Refining a nanobody against a Devosia toxin

The starting design was a nanobody, a single antibody domain, set against a toxin from Devosia, shown here as a sequence that may be just one domain of the protein.

Target: MPPPRISPAAQQDIDEIYLYGVLTYGPKQADSYTNSLRGAVLLIAEHPFMGRERDEVRPPIRLWHHEAHHLFYDLIDGTVVVQRVLHHSADWTELF

Starting design: EVQLVESGGGLVQAGGSLRLSCVASGIDEDSPARAWYRQPPGNERDWVATIPVLGVYLADSVKGRFTVSRDNAKNTLYLQMNSLEPEDTATYYCWDAWFSIWGQGTLVTVSS

Predicted starting complex, target first:
């Protein structure tokens, strides 16, 4: 099974989540949450179809809910690629 | 195996400068969410700085004196420390929140 990848945009999303966490809840909470996001990515990589396919955008993208965030991902040549990690309240359809 | 290795520490007089490096190796996947921490003698580790892709955030105690940058091609995070004060004496650690790993640390001693 190929390892999952994190797109440059998703890397920026995760960096911003980490920074927000450090400033709002302190480094310990931010560190823990960031590691849990990696756990969710690994779970998606093991079960790529467990996220719901969403066709509000083209091509469709899969969505997995992890605590306060949605992980948006697709499969590219058998590899899970996380494309965005956005707060669950975000209006994401304009971003794809 | 993912490893972080800090370098660039040493003894410096107050008012001086040092540049620390943190090289990541063994990373087979993208790794966001890196930071600098420091541990003064006899104290707990304190957060110093993080660098999101499009910005730099620093603890208030070091703003205006420290800067952070990174070179993604070399997988290296830098901490430039200027106008050093004796209170900056600490072991400086690189932290990767994605993998939950620490570097071994590099000692910075600032003499008065």
């Amino acid at each position: 099974m190929p390892p999952p990848r994190i797109s440059p945009a998703a890397q920026q999303d995760i960096d911003e989540i980490y920074l927000y966490g450090v400033l709002t809840y302190g480094p310990k909470q931010a560190d823990s949450y960031t590691n849990s996001l990696r756990g969710a990515v690994l779970l998606i990589a093991e079960h790529p179809f467990m996220g719901r396919e969403r066709d509000e955008v083209r091509p469709p993208i899969r969505l997995w809910h992890h605590e306060a965030h949605h992980l948006f991902y697709d499969l590219i040549d058998g590899t899970v690629v996380v494309q965005r990690v956005l707060h669950h309240s975000a209006d994401w359809t304009e971003l794809f | 195996e993912v490893q972080l290795v800090e370098s660039g520490g040493g003894l410096v007089q107050a008012g001086g400068s040092l540049r620390l490096s943190c090289v990541a190796s063994g990373i087979d996947e993208d790794s966001p969410a890196r930071a600098w921490y420091r541990q003064p003698p006899g104290n707990e580790r304190d957060w110093v700085a993080t660098i999101p892709v499009l910005g730099v955030y620093l603890a208030d105690s070091v703003k205006g004196r420290f800067t952070v940058s990174r070179d993604n091609a070399k997988n290296t995070l830098y901490l430039q420390m200027n106008s050093l004060e004796p209170e900056d004496t600490a072991t400086y650690y690189c932290w990767d929140a994605w993998f939950s790993i620490w570097g071994q640390g590099t000692l910075v001693t600032v003499s008065s």

Residues are numbered sequentially along each chain, not by an antibody scheme. All structures were computed, so every effect on binding should be read as a prediction rather than a measurement.

The nanobody lay across a mostly helical surface. In CDR1, P32 touched target Q11 and I14, while the backbones of A33 and of V53 in CDR2 hydrogen-bonded to target D15. Binder Y57 covered target L19 and L23, and framework W47 met target V22 and P27. Binder Y37 and W95 hydrogen-bonded to target D31. In CDR3, A97 rested on target Y18, D31 and T34, and W98 nestled among target I6, I14, L37, R38 and V41. This design was the first baseline, meaning the best design so far, on which new mutations were made.

Design 1. Introducing P to F at position 32 and V to R at position 53 lowered the predicted affinity. F32 reached target I6, and R53 added a hydrogen bond to target Q11. Elsewhere, however, binder A33 left target Y18, Y37 lost its bond to target D31, and W47 came off target P27. Those losses may have outweighed the local gains, and the baseline stayed.

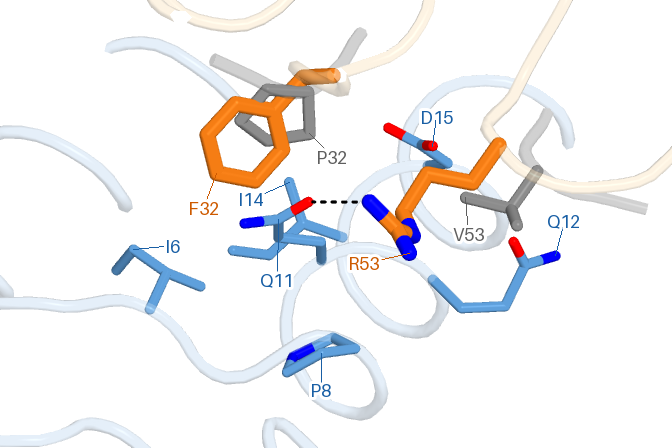
P to F at position 32 and V to R at position 53 near target I6, Q11, I14 and D15, with old side chains gray, new ones orange and target residues blue. Throughout, dashed lines are the polar contacts of just the one model drawn; the text goes by what most predictions agree on, which may be fewer bonds.

Design 2. T to I at position 50 with A to G at position 97 was predicted to reduce affinity sharply. Both original residues had touched target Y18, and the variant gave no reliable complex to inspect. Glycine removes the methyl group at 97 and loosens the backbone, a plausible cost, though it could not be separated from that of isoleucine.

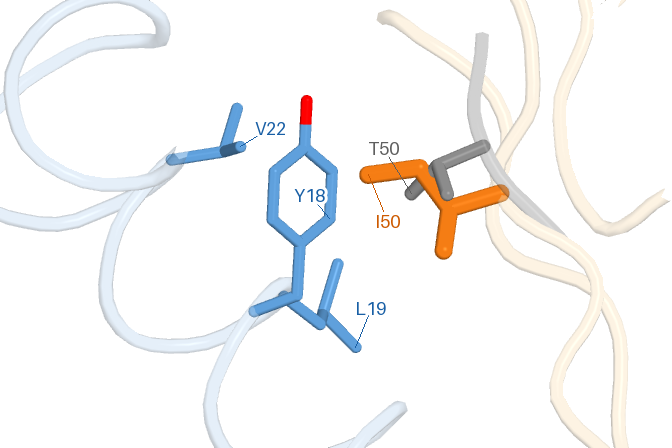
T to I at position 50, beside target Y18, L19 and V22.

Design 3. With R to M at position 34 and A to P at position 97, the modelled interaction was undermined. Neither residue at 34 made steady contact. P97 kept target Y18 and T34 but missed D31, and binder Y37 switched its hydrogen bond from target D31 to Y18. Binder A33 also lost target Y18, and W47 traded target P27 for L19. As in design 1, a poorer result came with a loosened hold on target D31.

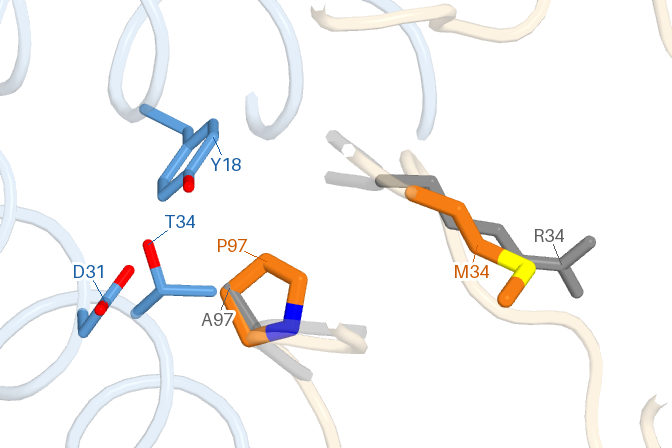
A to P at position 97 and R to M at position 34, with target Y18, D31 and T34.

Design 4. Once I to R at position 51 and F to V at position 99 were made, binding was expected to fall far below the baseline. I51 had only grazed target D15, while F99 had leaned on target R38. No dependable arrangement emerged. Valine lacks an aromatic face to offer arginine, and a charge at 51 might disturb the nanobody's own packing, but both explanations remained conjecture.

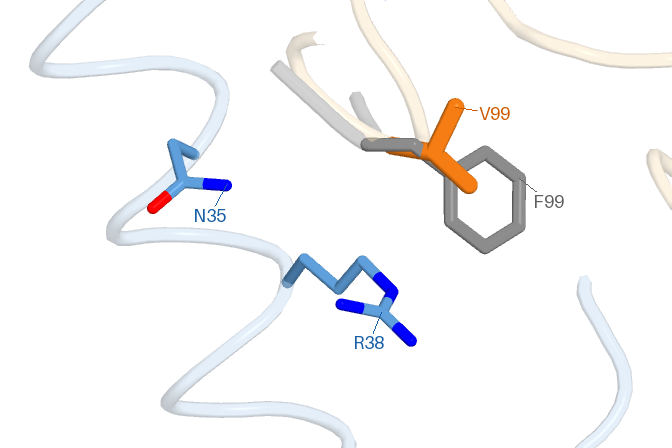
F to V at position 99 near target N35 and R38, with the variant laid onto the earlier design's pose.

Design 5. The variant with A to G at position 33, V to R at position 53, Y to L at position 57 and A to P at position 97 looked like a better binder in the model. R53 replaced a backbone hydrogen bond with a salt bridge to target D15. L57 added target V22 to L19 and L23, matching an aliphatic side chain to an aliphatic patch, and P97 kept target Y18, D31 and T34. G33 itself made little contact, but binder P32 now reached target D15, Y18 and T34, perhaps because glycine made room. R53 and P97 had each appeared in a poorer design, so context evidently mattered. All four mutations entered the baseline, with the credit undivided.

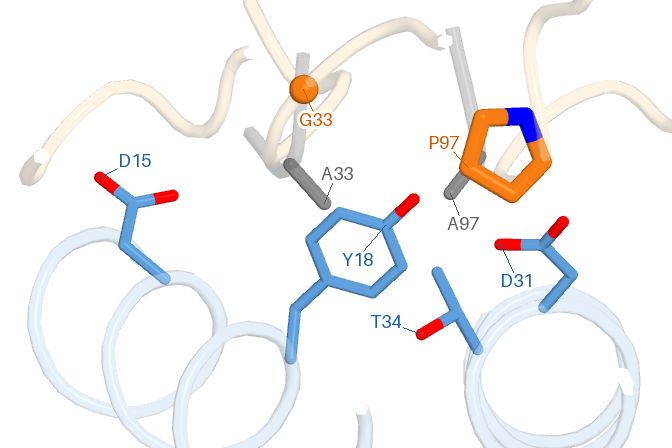
A to P at position 97 and A to G at position 33, among target D15, Y18, D31 and T34.

Design 6. Introducing L to V at position 57 and P to G at position 97 greatly lowered the predicted affinity. The shorter V57 no longer reached target L19, and G97 lost target Y18 and only brushed D31 and T34. Binder P52 picked up target Y18 and L19, apparently without compensating. Glycine at 97 had again accompanied a steep decline, suggesting that this spot needed some side-chain bulk.

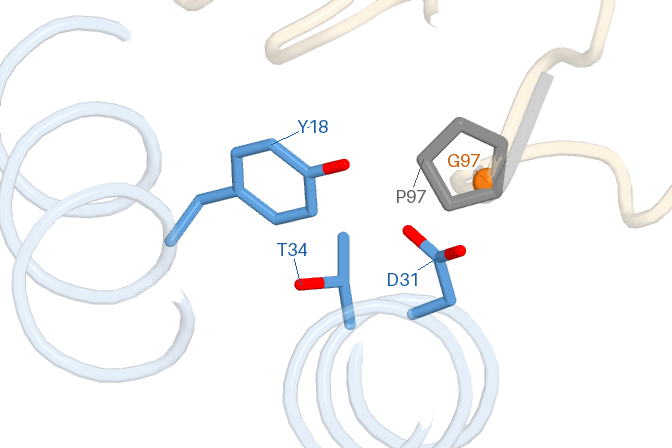
P to G at position 97, facing target Y18, D31 and T34.

Design 7. R to M at position 34 with P to S at position 52 was predicted to enhance affinity over the baseline. M34 came only lightly against target Y18, and S52 skimmed target L19 as proline had. Binder R53 even lost some packing on target D15. The contacts did not explain the gain, but both mutations were carried forward.

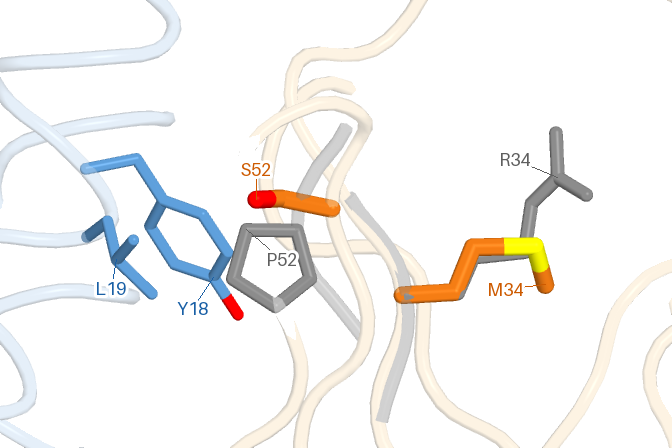
P to S at position 52 and R to M at position 34, near target Y18 and L19.

Design 8. Following P to K at position 32 and P to I at position 97, the computed interaction was badly weakened. P32 had touched target I14, D15, Y18 and T34, whereas K32 met only Q11, and I97 retained only target Y18. Binder Y37 again swapped target D31 for Y18, and the salt bridge from binder E29 to target R38 disappeared. A charged residue at 32 and a branched one at 97 may have fitted poorly where the compact rings had sat.

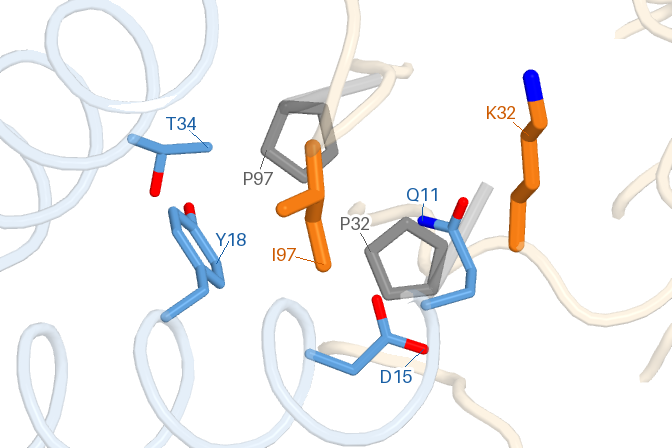
P to I at position 97 and P to K at position 32 near target Q11, D15, Y18 and T34, with the old binder laid onto the new pose.

Design 9. With E to Q at position 29 and T to M at position 50 in place, binding was expected to stay about level with the baseline. Q29 gave up the salt bridge to target R38, while binder D30 gained contact with target I6 and Q11. M50 lay against target Y18 as threonine had. The bridge thus seemed replaceable, and position 50 could accept a longer side chain. Neither mutation was kept.

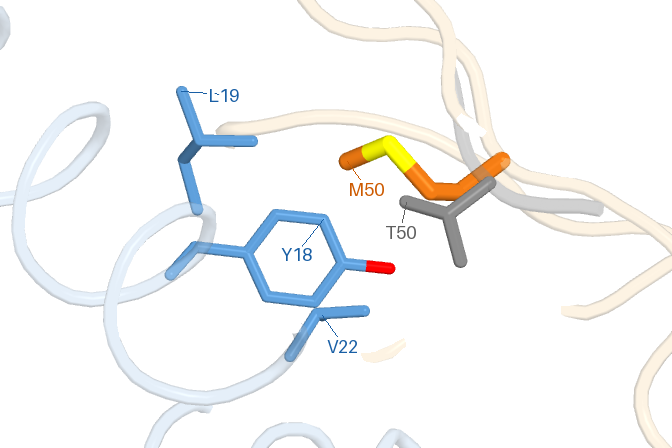
T to M at position 50, beside target Y18, L19 and V22.

Design 10. The variant with P to V at position 32, G to I at position 33, P to H at position 97 and W to E at position 98 looked like a far worse binder in the model. It had no credible placement on the target. W98 had occupied a largely hydrophobic site around target I6, I14 and L37, which would poorly suit a charged glutamate. Larger residues at 33 and 97 could also have crowded target Y18.

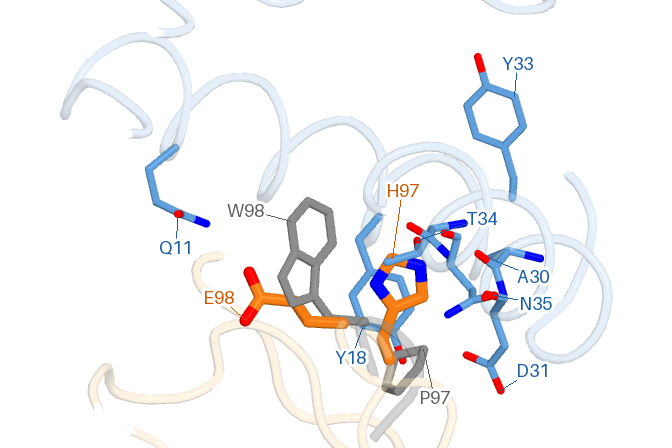
P to H at position 97 and W to E at position 98 near target Y18, D31, T34 and N35, with the variant laid onto the earlier design's pose.

Design 11. Introducing P to F at position 32 and S to K at position 100 raised the predicted affinity. F32 exchanged target D15, Y18 and T34 for I6 and Q11 while keeping I14, placing its ring against nonpolar side chains. K100 touched target N35 as serine had. The backbone of binder G33 bonded to target D15 and W47 regained target V22, although binder E29 lost its salt bridge. Unlike in design 1, F32 arrived without breaking the bond from binder Y37 to target D31, which may help explain the difference. Both mutations joined the baseline.

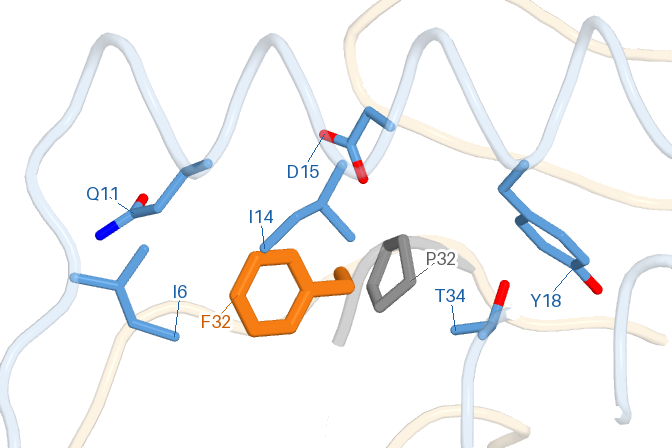
P to F at position 32, with target I6, Q11, I14, D15, Y18 and T34.

Design 12. D to F at position 30 with L to R at position 54 was predicted to leave affinity roughly unchanged. F30 lost aspartate's contact with target Q11. Where leucine had rested on target Q12, D15 and E16, R54 hydrogen-bonded to Q12 and formed a salt bridge with E16. The effects may have cancelled, or an exposed ion pair may have offered little. The baseline was retained.

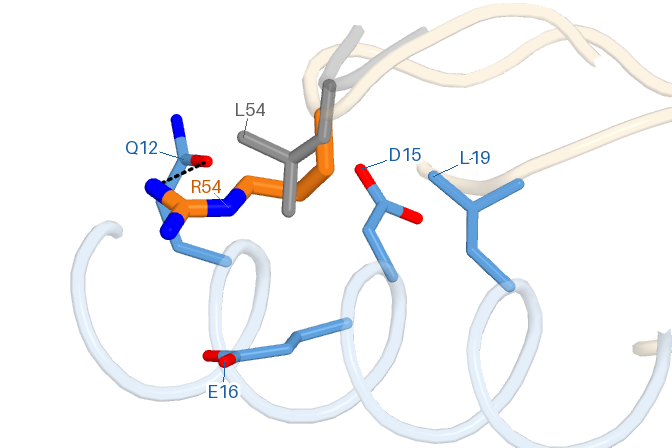
L to R at position 54, next to target Q12, D15, E16 and L19.

Design 13. Owing to G to Y at position 33 and S to H at position 52, the modelled interaction was severely undermined. G33 had bonded to target D15 through its backbone, and S52 had fitted against target D15 and L19. No trustworthy complex was obtained, possibly because rings were too large for positions so close to the target helix.

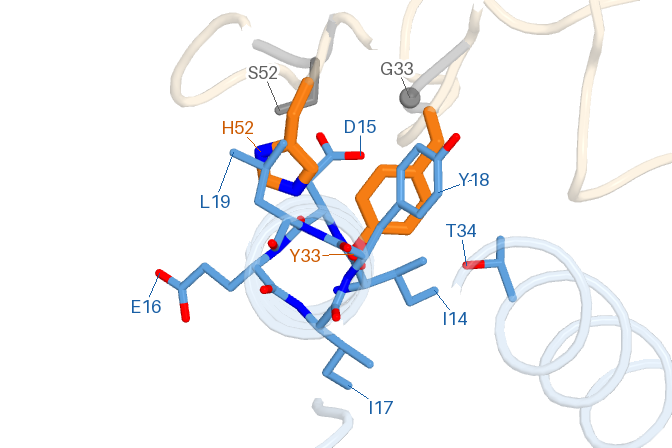
G to Y at position 33 and S to H at position 52 near target D15, Y18 and L19, with the variant laid onto the earlier design's pose.

Design 14. After L to R at position 57, P to L at position 97, W to M at position 98 and F to L at position 99, binding was expected to decrease greatly. The nanobody sat differently, with R57 bonding to the backbone of target L23 and T24. L97 touched only target Y18, M98 met target D15 instead of the tryptophan's site, and L99 had no steady partner. The new hydrogen bonds apparently could not replace the lost CDR3 packing.

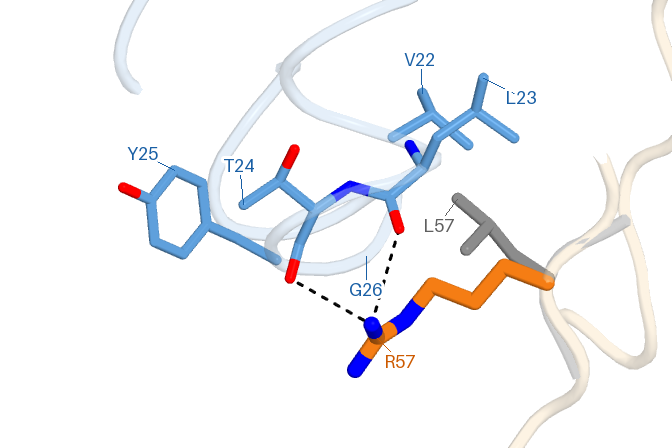
L to R at position 57 near target V22, L23, T24 and Y25, with the old binder laid onto the new pose.

Design 15. The variant with D to F at position 30 and G to T at position 55 looked like a worse binder in the model. F30 kept contact with target Q11 and T55 settled on target L19, but binder L54 came away from target Q12, D15 and E16. Threonine may have reshaped a turn that relied on glycine's flexibility.

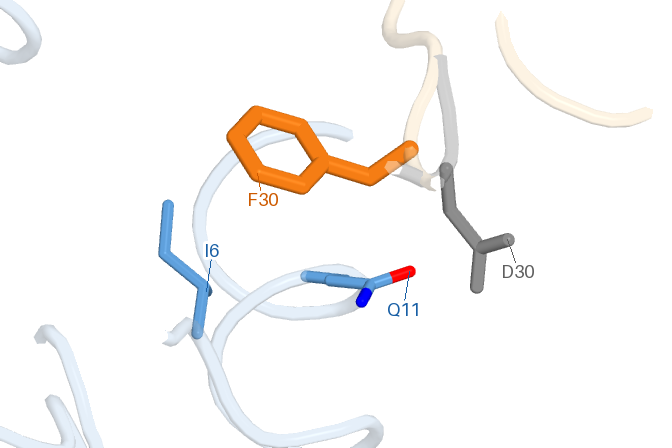
D to F at position 30, near target I6 and Q11.

Design 16. Introducing S to L at position 52, R to E at position 53, L to N at position 54 and P to L at position 97 cut the predicted affinity steeply. The complex could not be modelled with confidence. Glutamate put a negative charge where arginine had paired with target D15, making repulsion plausible. Added bulk at 52 and 97, or lost leucine packing at 54, could also have contributed.

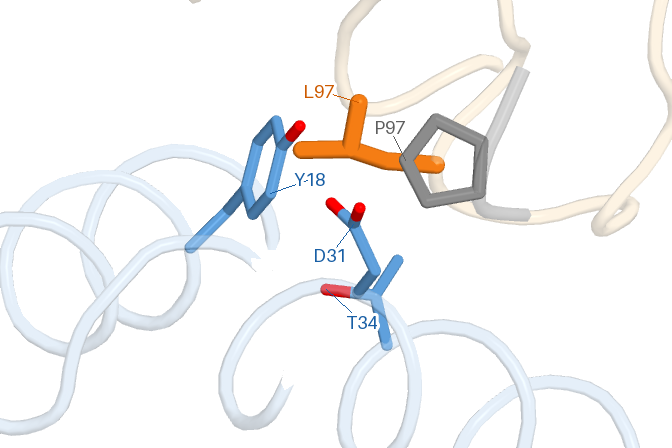
P to L at position 97 near target Y18, D31 and T34, with the variant laid onto the earlier design's pose.

Design 11 was the best overall, combining the mutations of designs 5, 7 and 11. It was predicted to bind far better than the starting design, and its interface was modelled with confidence.

Final design: EVQLVESGGGLVQAGGSLRLSCVASGIDEDSFGMAWYRQPPGNERDWVATISRLGVLLADSVKGRFTVSRDNAKNTLYLQMNSLEPEDTATYYCWDPWFKIWGQGTLVTVSS

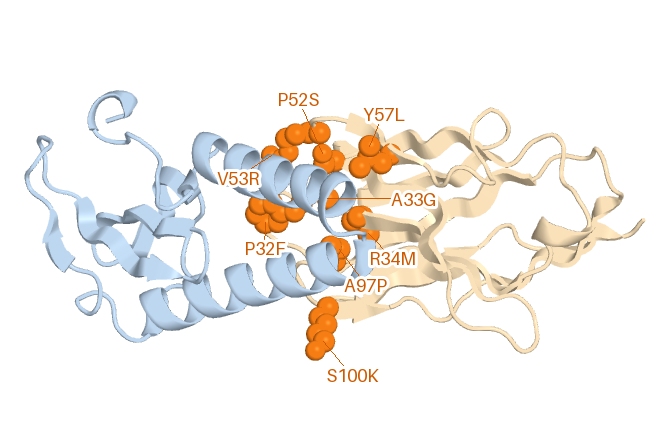
The whole final complex, with the target pale blue, the binder pale orange and the side chains that differ from the start as orange spheres.

Because mutations always came in groups, the lessons concern combinations more than single residues. The predictions favor aromatic binder side chains at 32 and 98 against the hydrophobic site around target I6 and I14, with F99 beside target R38. They favor a compact residue at 97, proline in the best design, over target Y18, D31 and T34, and preserved hydrogen bonds from binder Y37 and W95 to target D31. Around target D15, they favor small binder residues at 33 and 52, a positive R53 and a flexible G55, while L57 suits the patch of target L19, V22 and L23. Binder positions 29, 50 and 54 showed some latitude. The changes to avoid, on these predictions, are bulk at 33 or 52, glycine or a large residue at 97, negative charge at 53, and loss of the aromatic rings at 98 and 99.